# Reshaping a nanobody against a CRM domain from Bacilli

The surface this nanobody covers is a patch of helices and adjoining loops on a CRM domain-containing protein from Bacilli. Acidic side chains and lysines sit there among a few small and medium-sized hydrophobic ones.

The target sequence is: MNLTGKQKRFLRSKAHHLNPIFQIGKNGLNKEVIVQINEALEKRELIKVGLLQNTDEVAQDVADALEKEIGCNAVQVIGRVIVLFKKSNQEKYQRISTEIPRAK

The starting nanobody is: QVQLVESGGGLVQPRGSLRLSCAASGFTISKFFVSWYRQAPGKEREMVSTIFKGVPLMNYSDSVKGRFTISRDNAKNTVYLHMNSLKPEDTAVYYCNASRRSFSPWGQGTQVTVSS

The two are predicted to dock like this:
């Protein structure tokens, strides 16, 4: 999904108080974790993922891999925290996506 | 000045092996997602395998899982496709693609022919 700067700022604001629900540790990003992240995005649309200090992976590379594999948007990468957005395919879970400011 | 050059294609017998190379010049290949695609005559180009930048992940199409392995040699600025247990269905032109944001150079392709 192509997000405008205004839309990204809105999503960052909505994510400000969220805690990471996934931590990526010394074994790094793997396909099982990616599946779990995608399932969480389907239900929540907006989540945080953290990298533990013992991982060798760079947060931006992890964010890029998640965007490629899942088709989500990494709307913020600060330090070891990644904010991810993906519009749910199920209408019953579409809460964040319905609140996003519309582009003119 | 930016270039990807595939090599290593050829004629091989069924159950044989080949190693394809994708050598990059003008950029650092390890900073890109690198994929092998193939296109058989009369068919659409299909993804074969991808090696991810910055994380230890590789993808394979179902048709090649267990037979093909993608790898990268950063010192040679080259990505490889190790092809084992080759079948006539693997006959195609194999293309290398490097991708980062909107920059997505392609190689010219290398022909792989598996005799029937």
């Amino acid at each position: 999904m192509n997000l405008t700067g205004k839309q990204k700022r809105f999503l960052r604001s909505k994510a400000h108080h969220l805690n990471p629900i996934f931590q990526i540790g010394k074994n790094g990003l793997n396909k099982e974790v990616i599946v779990q992240i995608n399932e969480a995005l389907e239900k929540r649309e907006l989540i945080k993922v953290g990298l533990l200090q013992n991982t060798d992976e760079v947060a931006q590379d992890v964010a890029d891999a998640l965007e490629k594999e899942i088709g989500c948007n990494a709307v913020q990468v600060i330090g070891r925290v990644i904010v991810l957005f993906k519009k749910s395919n199920q209408e019953k879970y579409q809460r964040i996506s319905t609140e996003i400011p519309r582009a003119k | 000045q930016v270039q990807l050059v595939e090599s290593g294609g050829g004629l091989v017998q069924p159950r044989g092996s080949l190693r394809l190379s994708c050598a990059a010049s003008g950029f650092t290949i390890s900073k890109f997602f690198v994929s092998w695609y193939r296109q058989a005559p009369g068919k659409e180009r299909e993804m074969v395998s991808t090696i991810f930048k910055g994380v230890p992940l590789m993808n394979y199409s179902d048709s090649v899982k267990g037979r093909f392995t993608i790898s990268r040699d950063n010192a040679k600025n080259t990505v490889y496709l190790h092809m084992n247990s080759l079948k006539p269905e693997d006959t195609a032109v194999y293309y290398c693609n490097a991708s980062r944001r909107s920059f997505s150079p392609w190689g010219q392709g290398t022909q792989v022919t598996v005799s029937s």

Residues are numbered sequentially along each chain, without an antibody numbering scheme. Every structure and every effect on binding described here comes from a prediction model, and none is measured.

At the start, the binder's CDR2 loop does most of the touching, from target Leu29 to Glu69, with help from Phe33 in CDR1. Each design mutates the best one so far, called the incumbent, and is compared with it.

1. Gly54→Asn + Asn59→Phe. Both sit in CDR2, where Gly54 grazes target Glu57 and Asp61, and Asn59 hydrogen-bonds to target Lys31 and Glu69. Predicted binding is far weaker, and the starting design stays. The model cannot place the variant with confidence. Crowding at 54 or the loss of a polar amide at 59 could each be responsible.

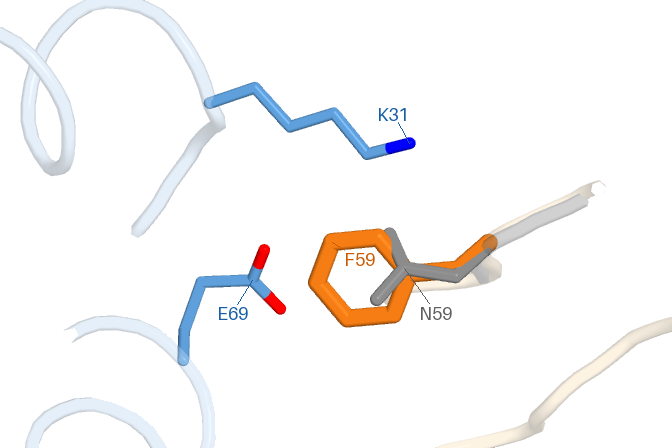
Asn59→Phe, laid onto the earlier design's pose near target Lys31 and Glu69, with the old side chain gray, the new one orange and target residues blue. Only one of the repeated predictions is pictured each time, with dashes for its possible hydrogen bonds; the text counts only contacts that most of the models share.

2. Leu57→Tyr. This CDR2 leucine rests against target Leu29 and Asn30. The design ranks better and becomes the incumbent. Tyrosine keeps Asn30, extends to Ile34 and Glu69, and hydrogen-bonds to Glu69, while binder Val55 picks up target Asp61. Binder Met58 and Asn59 lose their hydrogen bonds to target Lys31, but a longer side chain that can both pack and reach a carboxylate seems worth that cost.

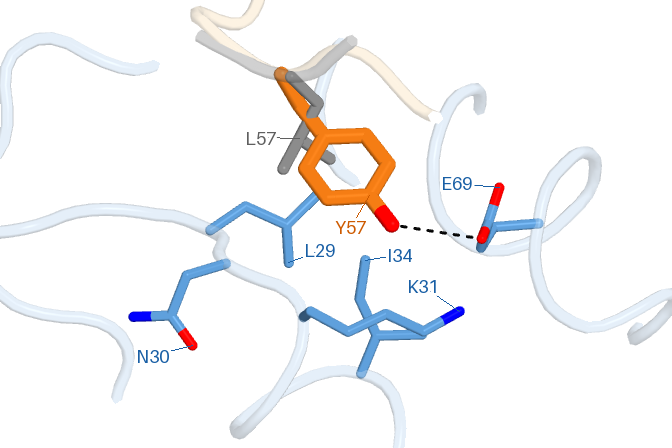
Leu57→Tyr beside target Leu29, Asn30, Lys31, Ile34 and Glu69.

3. Gly54→Ile. In the incumbent, the glycine only brushes target Asp61. By the model, the variant is far less likely to bind, and no reliable pose emerges. Glycine may be needed for the backbone shape of CDR2, or there may be no room for a branched side chain.

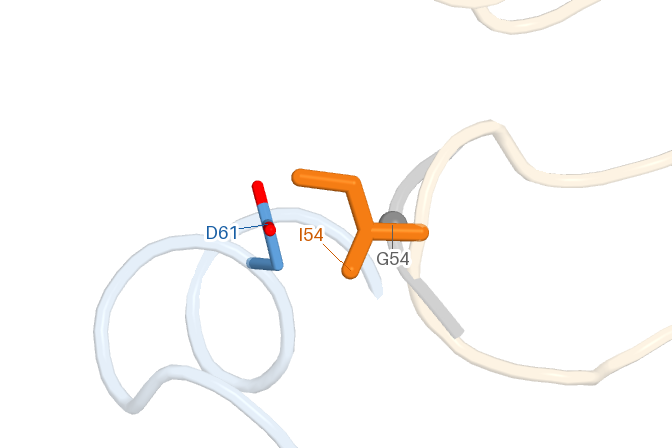
Gly54→Ile, laid onto the earlier design's pose near target Asp61.

4. Phe33→His. The CDR1 ring lies against target Asp64, Ala65 and Lys68. The result is far inferior by the score. Histidine touches the same residues, while binder Lys53 shifts its packing from target Asp64 to Asp61, and binder Val55 and Pro56 meet target Glu57 and Gly28, respectively. These modest rearrangements do not explain so large a drop.

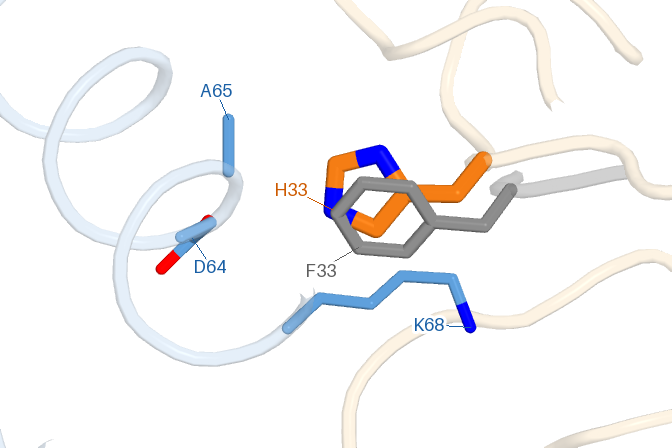
Phe33→His against target Asp64, Ala65 and Lys68.

5. Phe52→His. This CDR2 phenylalanine covers target Ala65, Lys68 and Glu69. The design ranks far worse. Histidine keeps those neighbors and hydrogen-bonds to Glu69, but binder Tyr57 loses its own bond to that glutamate. A smaller, more polar ring is probably a poorer cover for the alanine and the nonpolar stems of the charged residues.

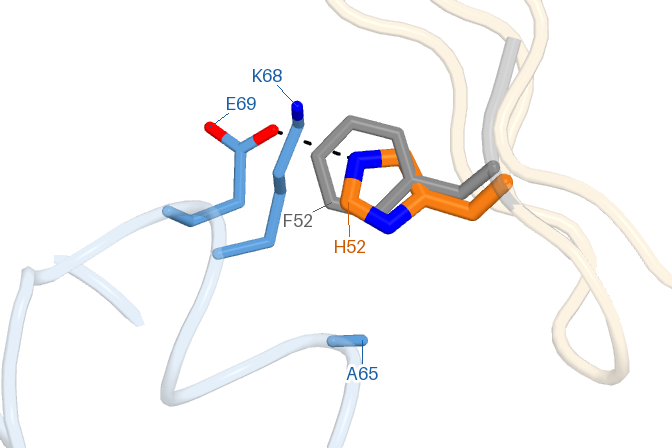
Phe52→His against target Ala65, Lys68 and Glu69.

6. Val55→Ile. The valine, in CDR2, nestles against target Leu29, Asp61 and Val62. Predicted binding is weaker, so design 2 remains the incumbent. Isoleucine makes only glancing contact with those residues and Ala65, which suggests that the extra carbon does not seat well in this version of the loop.

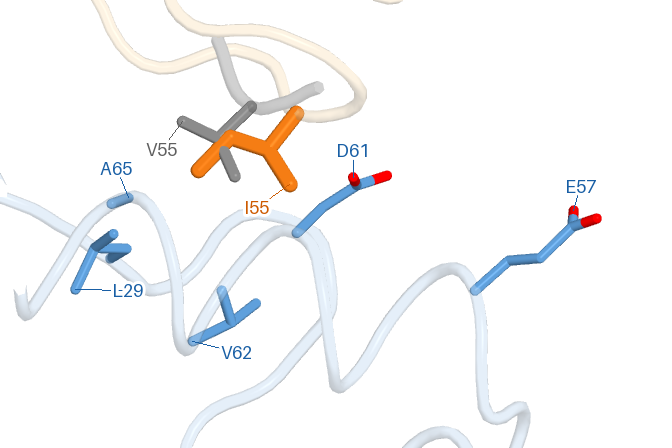
Val55→Ile among target Leu29, Glu57, Asp61, Val62 and Ala65.

7. Phe52→Ile + Tyr57→Phe. Phe52 sits on target Ala65, Lys68 and Glu69, while Tyr57 meets Asn30 and Ile34 and both packs against and hydrogen-bonds to Glu69. The model finds this pair far less likely to bind and settles on no trustworthy arrangement. One mutation removes a flat ring and the other a hydroxyl, and their effects cannot be separated.

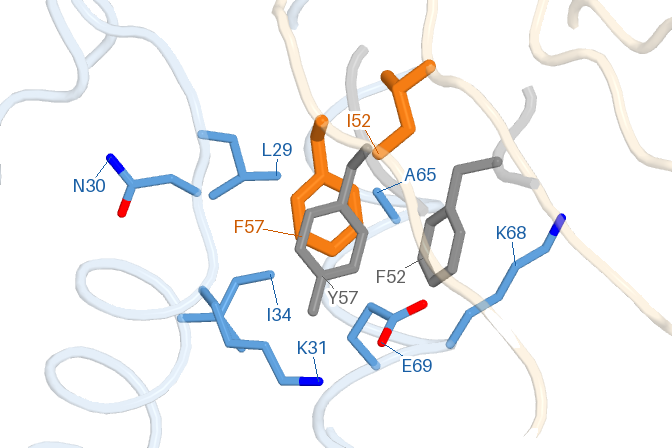
Phe52→Ile + Tyr57→Phe, with target residues including Asn30, Ile34, Ala65, Lys68 and Glu69.

8. Phe52→Tyr + Tyr57→Leu. The same rings change, one over target Ala65 and Lys68, the other by Asn30 and Ile34, both touching Glu69. By the score the design is far inferior, and its pose is uncertain. Because Leu57 restores the starting residue, this is the starting nanobody with only a hydroxyl added at 52. That hints at little room for a polar tip there.

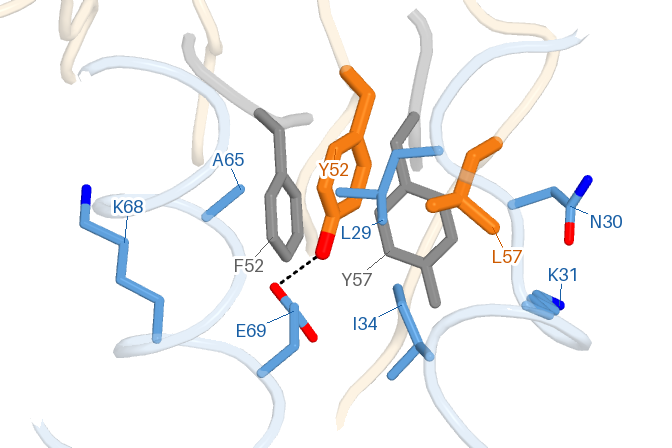
Phe52→Tyr + Tyr57→Leu, with target residues including Leu29, Asn30, Ala65, Lys68 and Glu69.

9. Gly54→Arg. The glycine lies just within reach of target Asp61. The variant ranks far worse, with no dependable pose. Arginine could in principle pair with the aspartate, but it fares like isoleucine, suggesting that the trouble lies in having a side chain here at all.

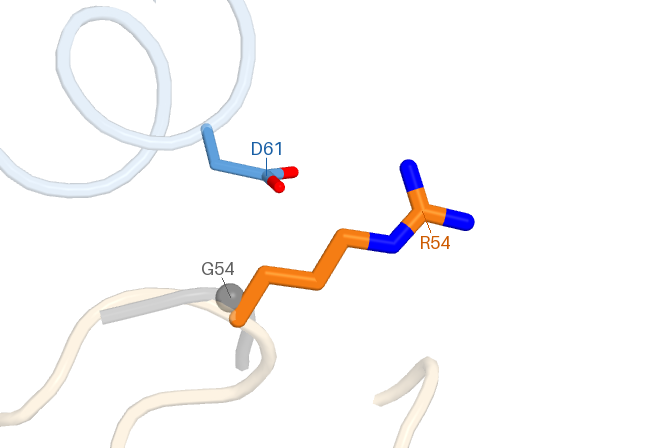
Gly54→Arg, laid onto the earlier design's pose near target Asp61.

10. Phe33→His + Pro56→Lys. Phe33 contacts target Asp64, Ala65 and Lys68, whereas Pro56, in CDR2, has no consistent partner. Predicted binding is stronger, and both mutations enter the incumbent. Lys56 forms a salt bridge with target Asp56 and a backbone hydrogen bond to target Glu57. His33 keeps Asp64 and Lys68, and binder Ser99 gains a hydrogen bond to Lys68, although binder Lys53 lets go of Asp64. This differs from design 4 only by Pro56→Lys, so that mutation accounts for the turnaround. It plausibly helps by bringing a positive charge and a more adaptable backbone to an acidic loop. Whether His33 itself contributes remains unknown.

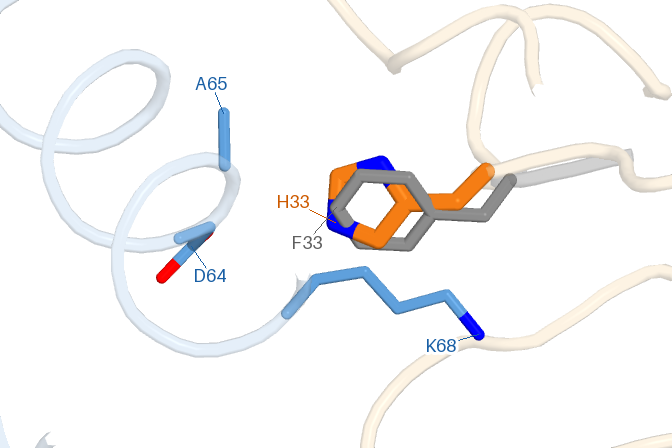
Phe33→His against target Asp64, Ala65 and Lys68.

11. Lys53→Leu + Tyr57→His. Lys53, in CDR2, forms a salt bridge with target Asp61. Tyr57 now spans target Leu29, Asn30, Lys31, Ile34 and Glu69, hydrogen-bonding to the last. The design is far less likely to bind, by the model. Leucine hardly reaches Asp61, and histidine keeps the Glu69 bond but gives up Leu29 and Asn30. Binder Lys65 also comes near the like-charged target Lys31. Lost charge pairing, reduced packing and repulsion may all contribute.

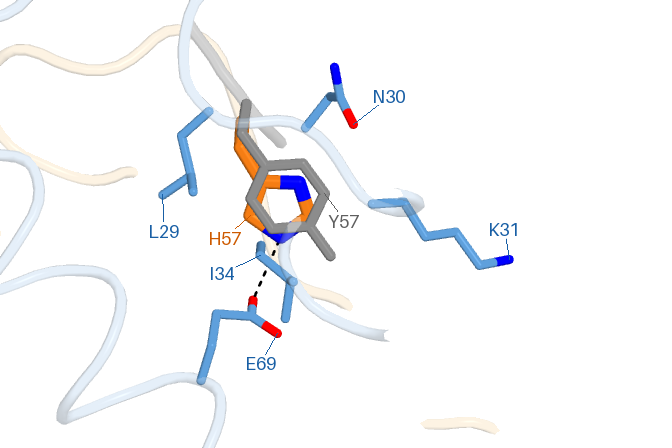
Tyr57→His beside target Leu29, Asn30, Lys31, Ile34 and Glu69.

12. Tyr57→His + Ser99→Pro. Tyr57 stretches from target Leu29 to Glu69, and Ser99, in CDR3, hydrogen-bonds to target Lys68. This combination ranks far worse. Histidine again bonds to Glu69 while missing Leu29 and Asn30, and proline finds no lasting contact. Either loss could matter, but the Glu69 bond is evidently not enough to sustain the ranking.

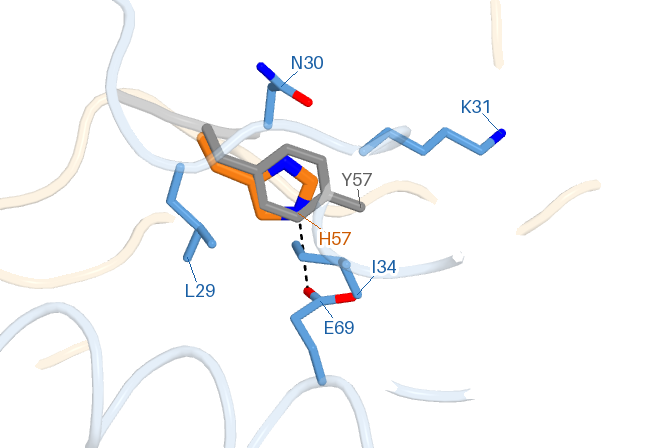
Tyr57→His with target Leu29, Asn30, Lys31, Ile34 and Glu69.

13. Gly54→Ser + Tyr57→His. Gly54 skims target Glu57 and Asp61, and Tyr57 has its broad contact with target Leu29 through Lys31, Ile34 and Glu69. Predicted binding is far weaker, and the complex is not confidently modelled. The earlier His57 designs kept a pose, so suspicion falls on even this small side chain at 54, though serine is not tested alone.

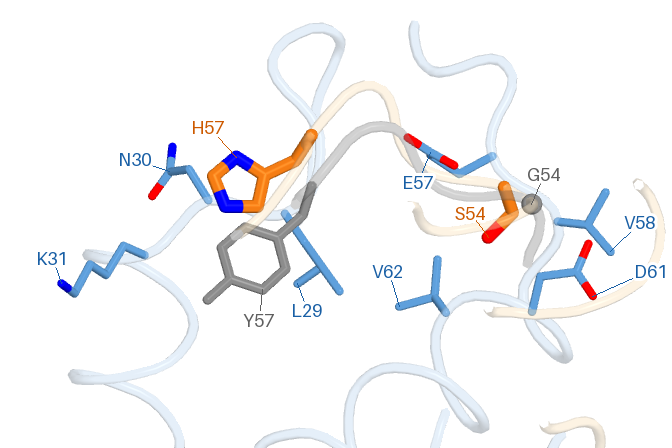
Gly54→Ser + Tyr57→His, with target residues including Leu29, Asn30, Lys31, Glu57 and Asp61.

14. Asn59→Tyr. The asparagine leans on target Glu69 and hydrogen-bonds to it. The variant is inferior by the score, leaving design 10 in place. Tyrosine keeps the packing without the bond, and binder Ser99 loses its bond to target Lys68. A compact amide appears better placed than a long ring to engage this glutamate.

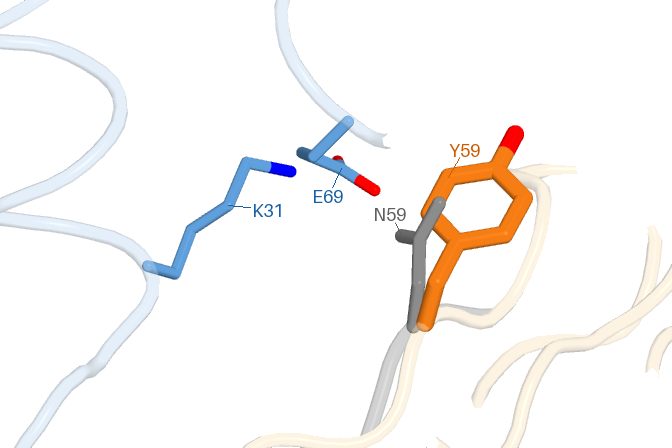
Asn59→Tyr near target Lys31 and Glu69.

15. Val55→Ile + Ser99→Asp. Val55 now lies against target Glu57, Asp61, Val62 and Ala65, and Ser99 hydrogen-bonds to target Lys68. By the model, the design is more likely to bind, and it takes over as incumbent. Isoleucine keeps the valine's neighbors, while Asp99 forms a salt bridge with Lys68. Binder Lys53 regains its salt bridge with target Asp64, and Tyr57 loses its hydrogen bond to target Glu69. The added charge pairing is an appealing explanation, since Ile55 alone ranked worse in design 6. The loop has changed since then, however, so neither mutation can take sole credit.

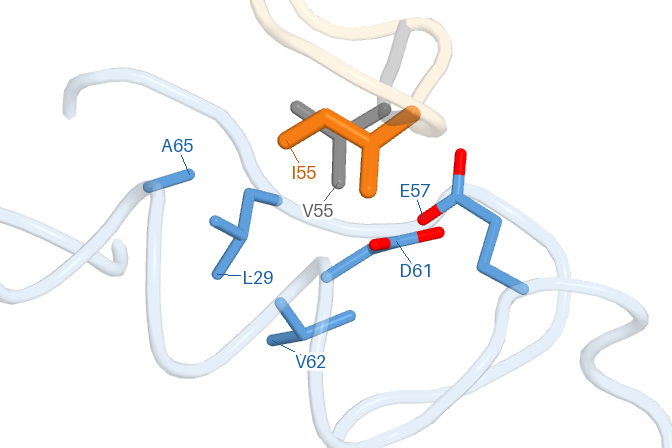
Val55→Ile among target Leu29, Glu57, Asp61, Val62 and Ala65.

16. Gly54→Ser + Tyr57→Asn. The glycine lightly touches target Glu57 and Asp61, and the tyrosine covers Leu29, Asn30, Ile34 and Glu69. The design ranks far worse and yields no credible pose. This fits the other replacements of Gly54, although shrinking the ring at 57 to an amide may also hurt.

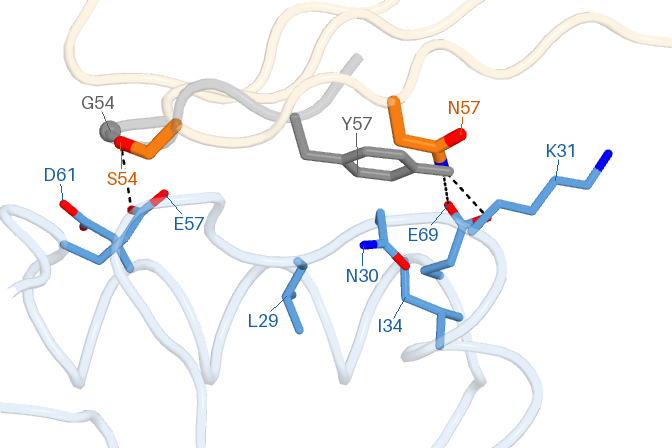
Gly54→Ser + Tyr57→Asn, with target residues including Leu29, Asn30, Ile34, Glu57, Asp61 and Glu69.

17. Tyr57→Arg + Asn59→Phe. Tyr57 rests on target Leu29, Asn30, Ile34 and Glu69, while Asn59 hydrogen-bonds to Lys31 and Glu69. Predicted binding is far weaker. Arginine gains a salt bridge with Glu69 but leaves Asn30, and phenylalanine merely packs against Glu69. Binder His33 and Met47 gain contacts, yet Lys53 loses its bridge to target Asp64, and Ile55 loses target Asp61 and Val62. The new charge pair apparently cannot offset the lost hydrogen bonds and loosened CDR2 packing.

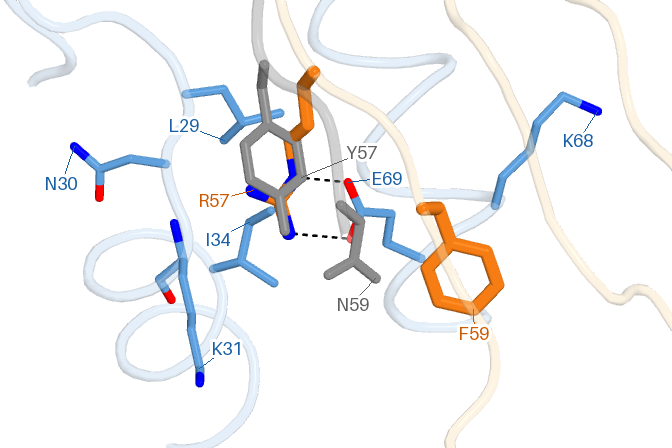
Tyr57→Arg + Asn59→Phe, with target Leu29, Asn30, Lys31, Ile34, Lys68 and Glu69.

18. Ile55→Val + Tyr57→Leu. Both positions return to their starting residues. Ile55 contacts target Glu57, Asp61, Val62 and Ala65, and Tyr57 contacts Leu29, Asn30, Ile34 and Glu69. The double reversion is far inferior by the score. Valine no longer reaches Ala65, and leucine trades Glu69 for Lys31. Binder His33 and Lys53 add contacts with target Asp64, but these seem not to compensate for the shorter reach of the smaller side chains.

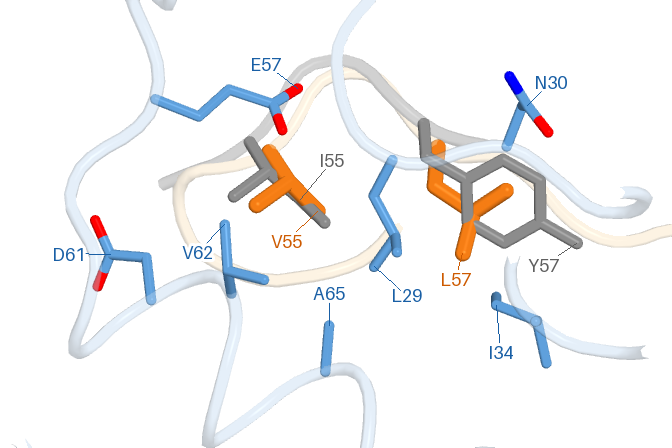
Ile55→Val + Tyr57→Leu, with target residues including Leu29, Asn30, Ile34, Asp61, Val62 and Ala65.

19. Thr50→Ser + Phe52→Leu. Thr50, in CDR2, only grazes target Lys68, while Phe52 covers Ala65, Lys68 and Glu69. The model rates the design far less likely to bind. Serine brushes Glu69 instead, leucine loses Lys68, and binder Lys65 approaches target Lys31, a like charge. Losing the ring is a plausible cause, in line with the other changes at 52, but serine's share is unknown.

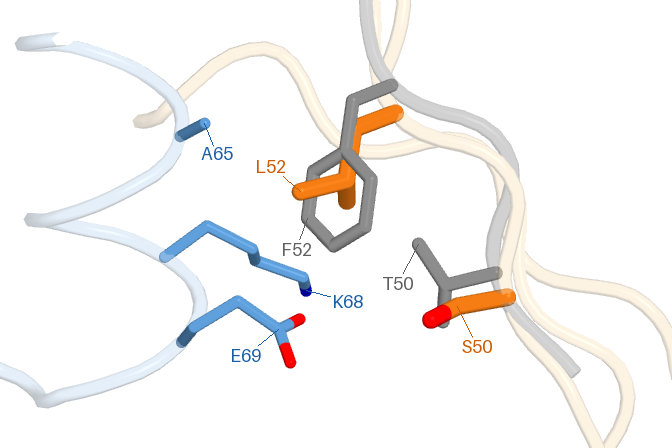
Thr50→Ser + Phe52→Leu near target Ala65, Lys68 and Glu69.

The best design overall is design 15, which carries Phe33→His + Val55→Ile + Pro56→Lys + Leu57→Tyr + Ser99→Asp. It ranks far better than the start, and its predicted interface is confident.

Its sequence is: QVQLVESGGGLVQPRGSLRLSCAASGFTISKFHVSWYRQAPGKEREMVSTIFKGIKYMNYSDSVKGRFTISRDNAKNTVYLHMNSLKPEDTAVYYCNADRRSFSPWGQGTQVTVSS

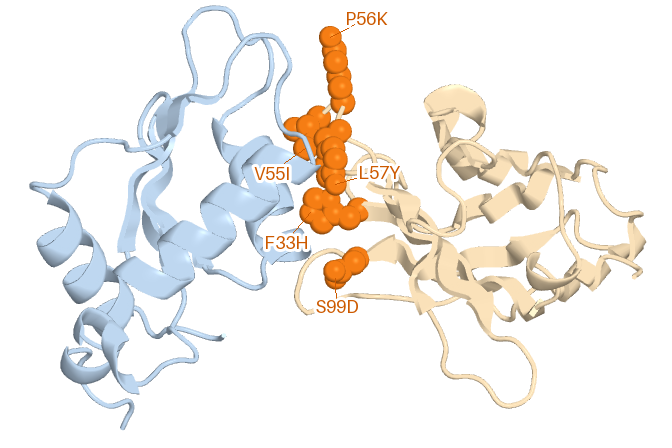
The whole final complex, with the target pale blue, the binder pale orange and the side chains that differ from the start as orange spheres.

On this target, the predictions favor close packing along the helix from Asp61 to Glu69, with complementary charges around it. Binder Phe52 supplies a nonpolar ring over target Ala65, Lys68 and Glu69. Binder Tyr57 supplies a large ring that spans target Leu29, Asn30, Ile34 and Glu69, and its reach seems to matter more than its hydrogen bond. A branched hydrophobic residue at binder position 55 covers target Val62, and His33 rests on target Asp64 and Lys68. Both Ile55 and His33 rank worse when introduced alone, so their value may depend on their surroundings.

For polar contacts, the favored arrangement puts binder Lys53 opposite target Asp61 and Asp64, Asp99 opposite target Lys68, and Arg101 opposite target Glu67. Binder Lys56 sits by the acidic loop, where its contact in the final model is a backbone hydrogen bond to target Glu57. The small amide of binder Asn59 bonds to target Lys31 and Glu69, and framework Tyr60 adds a backbone hydrogen bond to Lys31.

The predictions argue against replacing binder Gly54, since every design that does so loses a confident pose. They also disfavor polar or aliphatic substitutes for Phe52, bulky rings at 59, and giving up Tyr57, although the evidence at 57 comes mostly from paired mutations. A new hydrogen bond or salt bridge to target Glu69 does not pay off in designs that disturb these positions.